# Reading a basic helical surface: one nanobody, changed step by step

The surface in question is a helical stretch near the end of the target's chain. It is studded with arginines and lysines, and between those charges runs a strip of leucines and alanines, with a tryptophan in a nearby loop. A binder here meets two kinds of chemistry at once: positive charge, which calls for acids, and small greasy patches, which call for side chains that fit them.

The target is an HNH endonuclease family protein from *Nocardia nova*, and the sequence used may be one domain of it. The binder is a nanobody, which reaches its target mainly through three loops, CDR1, CDR2 and CDR3. Every structure and outcome below is computed by a model; none has been measured in the lab.

Target sequence: MPRAPRKCPAEGCETRITGRAYCPEHTEVWAGSTRGADDAEWRRVRLRVLDRDDGRCWMCRGDGADTVDHLTPKAAGGSDGLDNLAAIHDRAWPHCHRAKTALDRLAMARRWPPDRYRSAIGKLCSDLRKRREIGPR

Starting nanobody: EVQLVESGGGLVQPGGSLRLSCAASDYDLELYSVGWYRQAPGKGREFVAAITFDGNTHYADSVKGRFTISRDNSKNTVYLQMNSLRAEDTAVYYCAATLLTGDGYPYWGQGTQVTVSS

Folding the sequences together gives this model.
Amino acid sequence: MPRAPRKCPAEGCETRITGRAYCPEHTEVWAGSTRGADDAEWRRVRLRVLDRDDGRCWMCRGDGADTVDHLTPKAAGGSDGLDNLAAIHDRAWPHCHRAKTALDRLAMARRWPPDRYRSAIGKLCSDLRKRREIGPR
Amino acid sequence: EVQLVESGGGLVQPGGSLRLSCAASDYDLELYSVGWYRQAPGKGREFVAAITFDGNTHYADSVKGRFTISRDNSKNTVYLQMNSLRAEDTAVYYCAATLLTGDGYPYWGQGTQVTVSS
């Protein structure tokens, strides 16, 4: 299903966009720049992705996701485009982003083939769902 | 549900050696940090040794230099080599596995008895 149009998240921008992080006019601000208000820009993208995903974590499928994950990590060539971003728990239980980050580092260090990585992601998602169902200690 | 299975316990004389094994049949222990814990009668469960999913090892002070934890991913097994055993090492030994960083709920084995006696 195509995404509904929404406002570009750049401050003061009223351009409507579909399927991208920013309108063409503001894409440079996000496109890997380390200048300026990177923290503020990331905060806006995070809110957009959380709204798009209705706060549901892509891994454990629970409510209350509090940040955004790069599905393909940036260190492995993943983009900042909205199609590579998804809502995930980080500070919130069950801390899926911390587990995903550890798995990504292991997979890159061991140069896992894609099939092994996909299988490991599937198992991690299953275990994170169990973690959420059990609850924090 | 998949469980961890400990083996290798038994009766041994002081100064002897045992190797404990912790194996899983249905999940990849490479993704898990694995620890060994022990419980002597009338005491709480205490930490013995751990190996993280990325290979770092940690030991209780009481076992440093005598015990070695290791991982063989090809056999999906974590080992605890116990050398220079002492009477105070007598306990039920449990392995526990936690996903990746060890922040979550651990899966526990059933335990294996180690008895060090003259």

Residues are numbered straight along each chain, not by an antibody scheme. On the target, the greasy strip includes Ala99, Ala102, Leu103, Leu106 and Leu124, and the charges around it include Arg98, Arg110, Lys123, Asp127 and Arg131. The model does not settle on a trustworthy placement for the starting nanobody, so its contacts can't be read. It is the first baseline, and each variant is compared with the baseline of the moment.

## 1. Glutamate 30 to tryptophan

Glu30 sits in CDR1. The change swaps a negative charge for a large aromatic ring, and what Glu30 touches in the baseline is unclear.

The change was evaluated for its effect on binding to the target, and the predicted call is unfavorable. The baseline stays. The variant has no reliable placement either, but losing an acid opposite so basic a surface is a plausible cost.

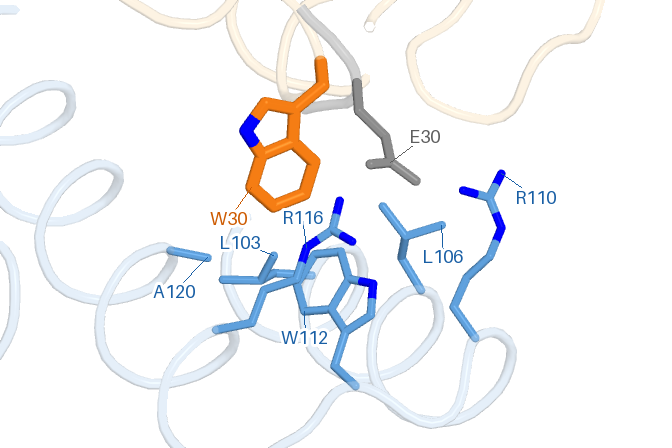
Close-up of glutamate 30 to tryptophan, with the old side chain gray, the new one orange and the target's residues, including Leu103, Arg110, Trp112 and Arg116, blue. In every panel, a dashed line is a polar contact in that particular model; the text goes by what most predictions agree on, which may be fewer bonds.

## 2. Tyrosine 27 to phenylalanine, with glutamate 30 to tryptophan

The same tryptophan returns, now with a second CDR1 change that strips the hydroxyl from Tyr27. Neither old residue has a contact that can be trusted.

The pair is predicted to leave the binder a weaker binder, so the baseline is kept. The new pose is just as uncertain. The missing acid may again matter, while the part played by phenylalanine can't be separated out.

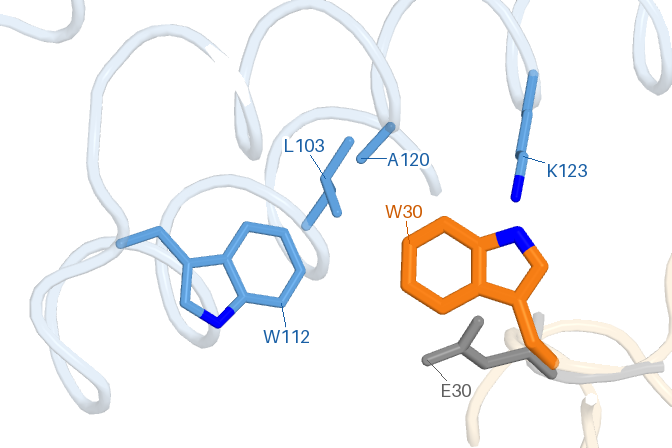
Close-up of glutamate 30 to tryptophan, the old binder laid onto the new pose, with the target's Leu103, Trp112, Ala120 and Lys123.

## 3. Leucine 100 to isoleucine

Leu100 lies in CDR3, the longest of the loops. Isoleucine has the same atoms in a different branching pattern. The baseline offers no dependable contacts for Leu100.

Checked in silico, the change looks like a wash, and it is not carried forward. With the placement still unsettled, the simplest inference is that two greasy side chains of equal size do much the same job here.

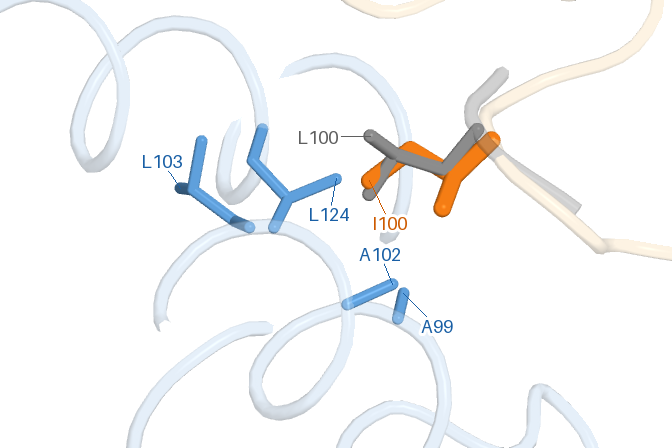
Close-up of leucine 100 to isoleucine, with the target's Ala99, Ala102, Leu103 and Leu124.

## 4. Tyrosine 27 to glycine, with glutamate 30 to methionine

Both changes are in CDR1. One removes a whole aromatic side chain, and the other replaces an acid with a flexible, uncharged one. The old contacts remain unknown.

Evaluated together for their effect on binding, the two changes draw an unfavorable predicted call. The baseline holds. No new contacts can be read, and the blame can't be divided, though the loss of Glu30's charge is a reasonable suspect.

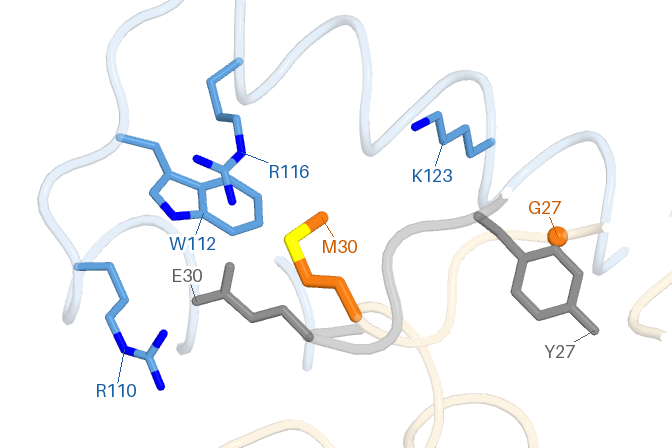
Close-up of glutamate 30 to methionine and tyrosine 27 to glycine, with the target's Arg110, Trp112, Arg116 and Lys123.

## 5. Tyrosine 32 to glutamate

Tyr32 is also in CDR1. Here a neutral aromatic gives way to an acid, which on paper might suit a basic surface. What Tyr32 does in the baseline is not resolved.

The change is predicted to leave the binder a weaker binder, and the baseline is unchanged. The pose stays too vague to explain why. Perhaps the lost aromatic ring costs more than the added charge returns.

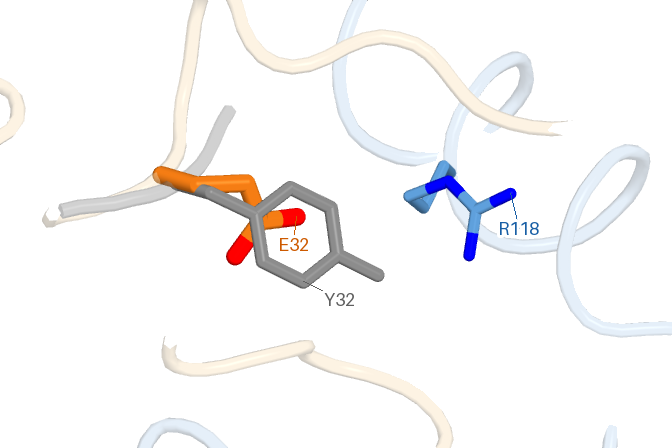
Close-up of tyrosine 32 to glutamate, the old binder laid onto the new pose, with the target's Arg118.

## 6. Leucine 100 to asparagine

Back in CDR3, Leu100 becomes a polar side chain of similar size. Its baseline contacts are still uncertain.

Checked in silico, this looks like a binder downgrade, so leucine remains. The variant gains no clear placement. Since isoleucine was tolerated here, the likely problem is polarity rather than shape.

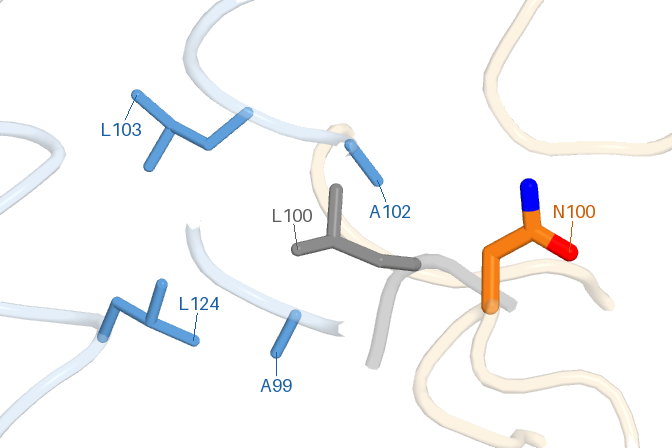
Close-up of leucine 100 to asparagine, with the target's Ala99, Ala102, Leu103 and Leu124.

## 7. Leucine 99 to phenylalanine, with tyrosine 107 to phenylalanine

Two CDR3 positions change. Leu99 gains an aromatic ring, and Tyr107 loses its hydroxyl. Neither has readable contacts beforehand.

The double change was evaluated for its effect on binding, and the predicted call is unfavorable. The baseline stays put. Contacts are no clearer afterward. Tyr107's lost ability to hydrogen-bond could be responsible, but the two changes can't be told apart.

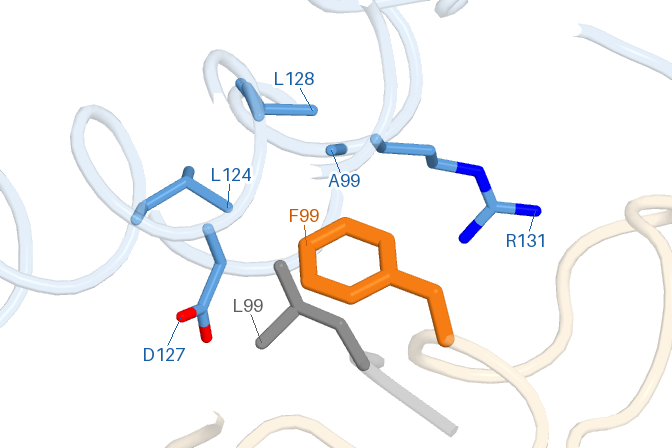
Close-up of leucine 99 to phenylalanine, with the target's Leu124, Asp127, Leu128 and Arg131.

## 8. Leucine 100 to histidine

Leu100 now becomes a ring that is polar and can carry a positive charge. As before, the starting contacts are not known.

This is predicted to leave the binder a weaker binder, and leucine is retained. There is no firm pose to inspect, but the result agrees with asparagine's: a polar side chain seems a poor substitute at position 100.

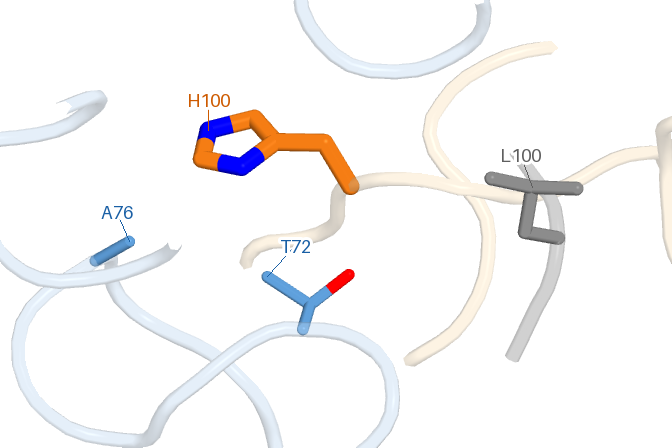
Close-up of leucine 100 to histidine, the old binder laid onto the new pose, with the target's Thr72 and Ala76.

## 9. Leucine 31 to threonine, with aspartate 103 to leucine

Leu31 in CDR1 becomes smaller and more polar, while Asp103 in CDR3 trades its negative charge for grease. The baseline contacts of both are undetermined.

Checked in silico, the pair looks like a binder downgrade and is dropped. The new contacts can't be read. Losing an acid near a basic surface may hurt, as may losing a greasy side chain, and this variant doesn't say which.

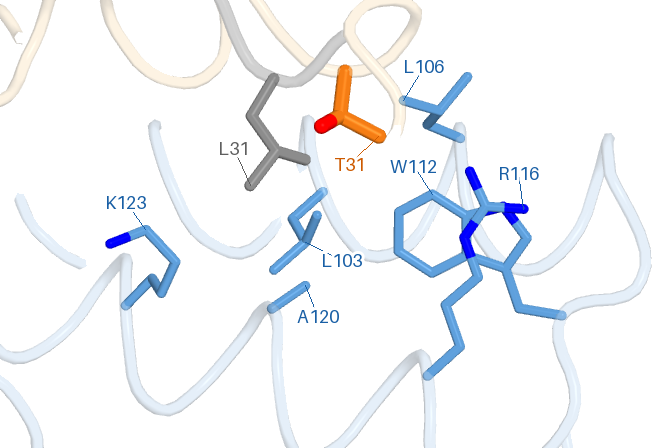
Close-up of leucine 31 to threonine, with the target's Leu103, Leu106, Trp112 and Lys123.

## 10. Aspartate 28 to isoleucine, with leucine 31 to asparagine

In CDR1, an acid turns greasy and a greasy residue turns polar. Neither old side chain has an established partner.

Evaluated for its effect on binding, this combination gets an unfavorable predicted call, and the baseline continues. The pose gives no explanation. The pair removes both a negative charge and a greasy side chain, and either loss could contribute.

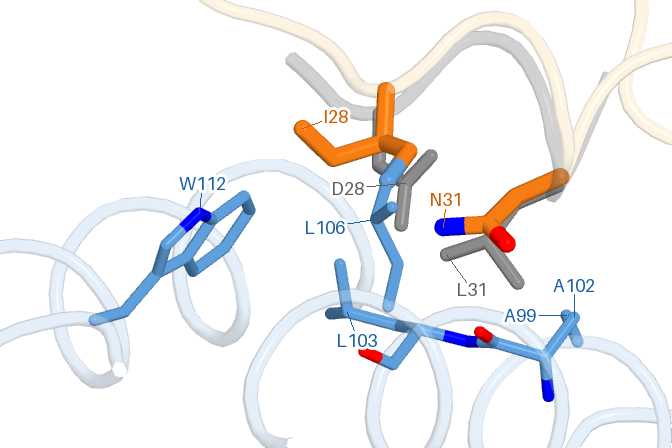
Close-up of leucine 31 to asparagine and aspartate 28 to isoleucine, the old binder laid onto the new pose, with the target's Ala102, Leu103, Leu106 and Trp112.

## 11. Glutamate 30 to lysine, with tyrosine 107 to lysine

Glu30 in CDR1 has its charge reversed, and Tyr107 in CDR3 gives up its ring for another positive charge. Their baseline contacts are unknown.

The changes are predicted to leave the binder a weaker binder, so neither is kept. The variant's placement is unsettled too. Adding two lysines against a surface rich in lysine and arginine probably invites repulsion.

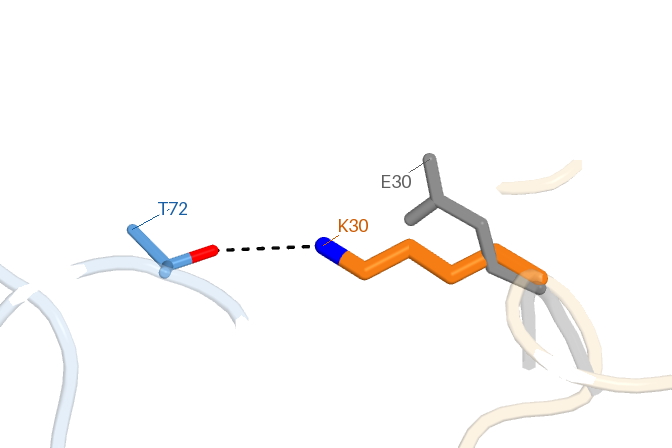
Close-up of glutamate 30 to lysine, the old binder laid onto the new pose, with the target's Thr72.

## 12. Histidine 58 to lysine, with leucine 99 to tyrosine

His58 belongs to CDR2 and Leu99 to CDR3. One becomes a long, charged side chain, the other an aromatic with a hydroxyl. Neither has a trusted contact in the baseline.

Checked in silico, this looks like a binder upgrade. Both changes are carried forward into a new baseline. Tyr99 now rests against the target's Lys123 and Leu124, whereas Lys58 has no lasting contact. The broad tyrosine ring is the likelier contributor, but the two changes were not tested apart.

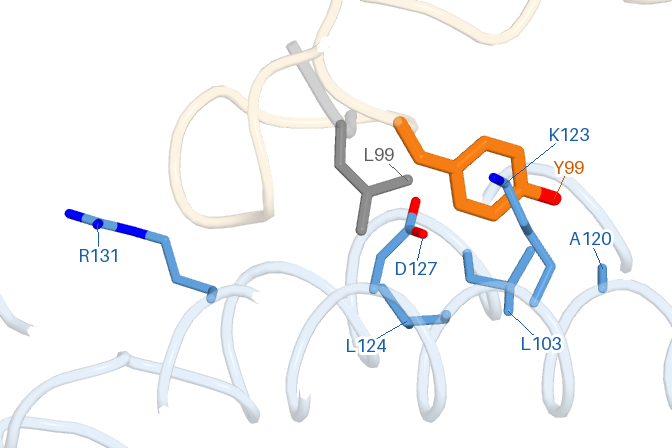
Close-up of leucine 99 to tyrosine, with the target's Leu103, Ala120, Lys123 and Leu124.

## 13. Leucine 100 to isoleucine

This CDR3 change comes back on the new baseline, where Leu100 sits against the target's Leu103.

Evaluated for its effect on binding, it now gets a strongly favorable predicted call, and isoleucine is carried forward. Ile100 keeps Leu103 and adds Ala102. It suits this greasy strip, but one extra neighbor hardly accounts for so large a gain, or for the earlier tie.

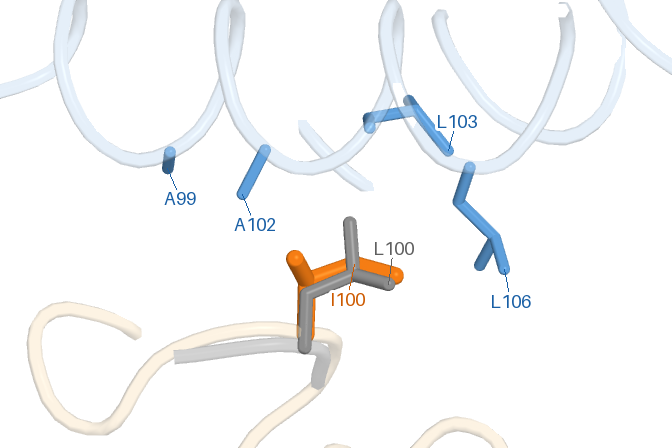
Close-up of leucine 100 to isoleucine, with the target's Ala99, Ala102, Leu103 and Leu106.

## 14. Tyrosine 99 to isoleucine

In the baseline, Tyr99 in CDR3 lies against the target's Ala120, Lys123 and Leu124. The change replaces its ring with a smaller greasy side chain.

It is predicted to leave the binder a much weaker binder, so tyrosine stays. The whole pose shifts. Ile99 meets Leu124 and Asp127, and its backbone hydrogen-bonds to Arg131. Elsewhere Glu1, Glu30 and Tyr32 pick up polar contacts, but Tyr105 loses its packing against Asp127, Lys130 and Arg131. The smaller side chain probably can't fill tyrosine's place.

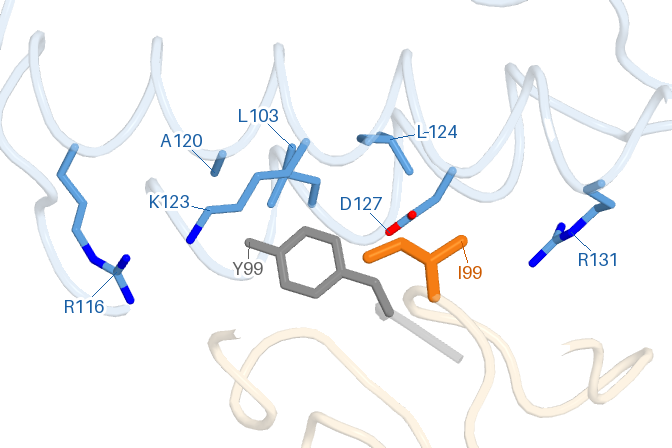
Close-up of tyrosine 99 to isoleucine, with the target's Ala120, Lys123, Leu124 and Asp127.

## 15. Isoleucine 100 to valine

Ile100 nestles against the target's Ala102 and Leu103. Valine is just as greasy but one carbon shorter.

Checked in silico, this looks like a binder downgrade, and isoleucine remains. Val100 only grazes Ala99, Ala102 and Leu103. The backbones of Asp103 and Gly104 gain hydrogen bonds to Arg131, which evidently don't make up the difference. The missing carbon probably leaves the greasy strip less well filled.

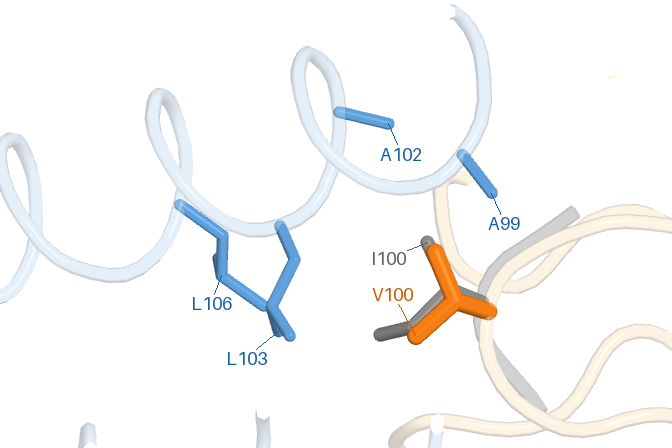
Close-up of isoleucine 100 to valine, with the target's Ala99, Ala102, Leu103 and Leu106.

## 16. Glycine 104 to alanine

Gly104, in CDR3, brushes the target's Leu128 and Arg131. Alanine adds a single methyl group.

Evaluated for its effect on binding, the change draws a favorable predicted call and joins the baseline. Ala104 makes light contact with Leu124 and Asp127 as well. Nearby, Asp103 forms a salt bridge with Arg98, and the backbones of Tyr105 and the target's Asp127 hydrogen-bond. The small methyl seems to fit, and the neighbors' new contacts may account for much of the benefit.

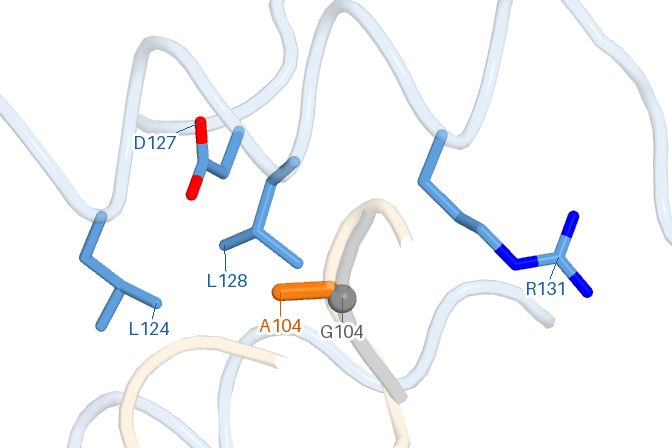
Close-up of glycine 104 to alanine, with the target's Leu124, Asp127, Leu128 and Arg131.

## 17. Threonine 98 to alanine, with isoleucine 100 to valine

Both residues are in CDR3. Thr98 has no lasting contact with the target, while Ile100 sits against Ala102 and Leu103. Both become smaller.

The pair is predicted to leave the binder a much weaker binder, and neither change is kept. Ala98 skims Asp127 and Arg131, and Val100 now meets Leu103 and Leu124. Thr101 gains a hydrogen bond to Arg131, but Asp103 loses its salt bridge with Arg98, and Tyr105 loses its contacts with Asp127. Valine also fared worse alone, so it may contribute here; the effect of alanine 98 is not isolated.

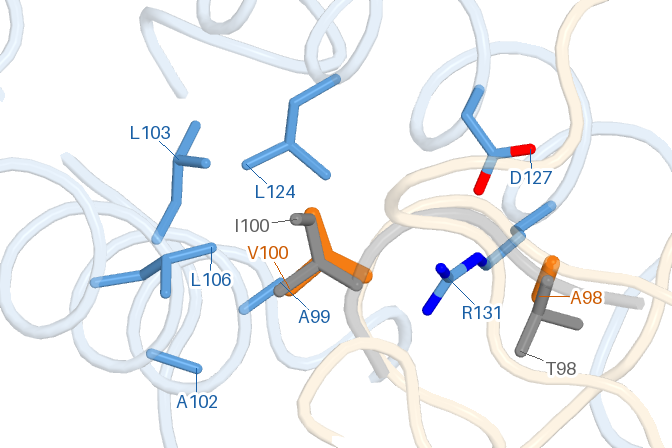
Close-up of isoleucine 100 to valine and threonine 98 to alanine, with the target's Ala102, Leu103, Leu124 and Asp127.

## The design that comes out on top

The overall best is the variant from section 16. It carries lysine 58, tyrosine 99, isoleucine 100 and alanine 104, and it is predicted to be a far stronger binder than the start, with a placement the model now trusts.

Best design: EVQLVESGGGLVQPGGSLRLSCAASDYDLELYSVGWYRQAPGKGREFVAAITFDGNTKYADSVKGRFTISRDNSKNTVYLQMNSLRAEDTAVYYCAATYITGDAYPYWGQGTQVTVSS

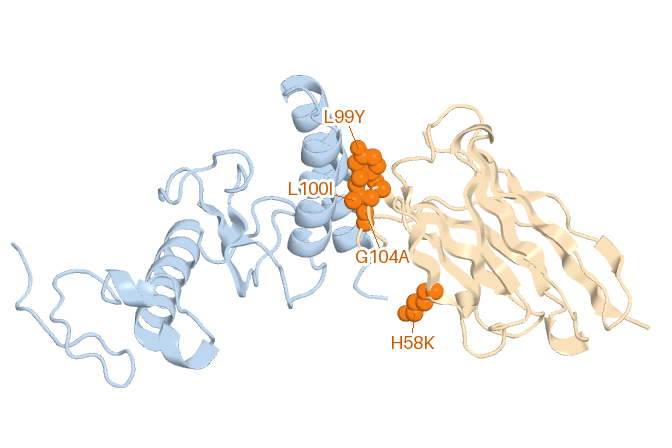
The whole final complex, with the target pale blue, the binder pale orange, and the side chains that differ from the start shown as orange spheres.

## What this target wants from a binder

The predictions favor a CDR3 that does most of the work. Position 99 wants a broad aromatic: tyrosine covers Ala120, Lys123 and Leu124, and isoleucine is much worse. Position 100 wants a greasy side chain that fills the strip at Ala102 and Leu103. Isoleucine does best, valine falls short, and asparagine and histidine fared worse even before the pose was clear. A small alanine is favored at 104.

Acids suit the arginines. In the final model Glu30 pairs with Arg110 and Asp103 with Arg98. Every replacement of Glu30 is predicted to be worse, though only tryptophan was tried alone; Asp103 was replaced only alongside Leu31.

Around these, Leu31 sits against Trp112, Phe53 against Ala102 and Leu106, and Thr101 against Ala99. Tyr105 spans Asp127, Lys130, Arg131 and Ile134, while Tyr107 hydrogen-bonds to Lys123, Asp127 and Lys130. These look worth keeping, but Phe53, Thr101 and Tyr105 were never varied, and Leu31 and Tyr107 changed only in company. Lysine 58 has no clear role of its own.

What the predictions advise against is polar side chains at 100, a shrunken side chain at 99 or 100, and giving up the acid at 30, perhaps most of all for another positive charge on a surface that already has plenty.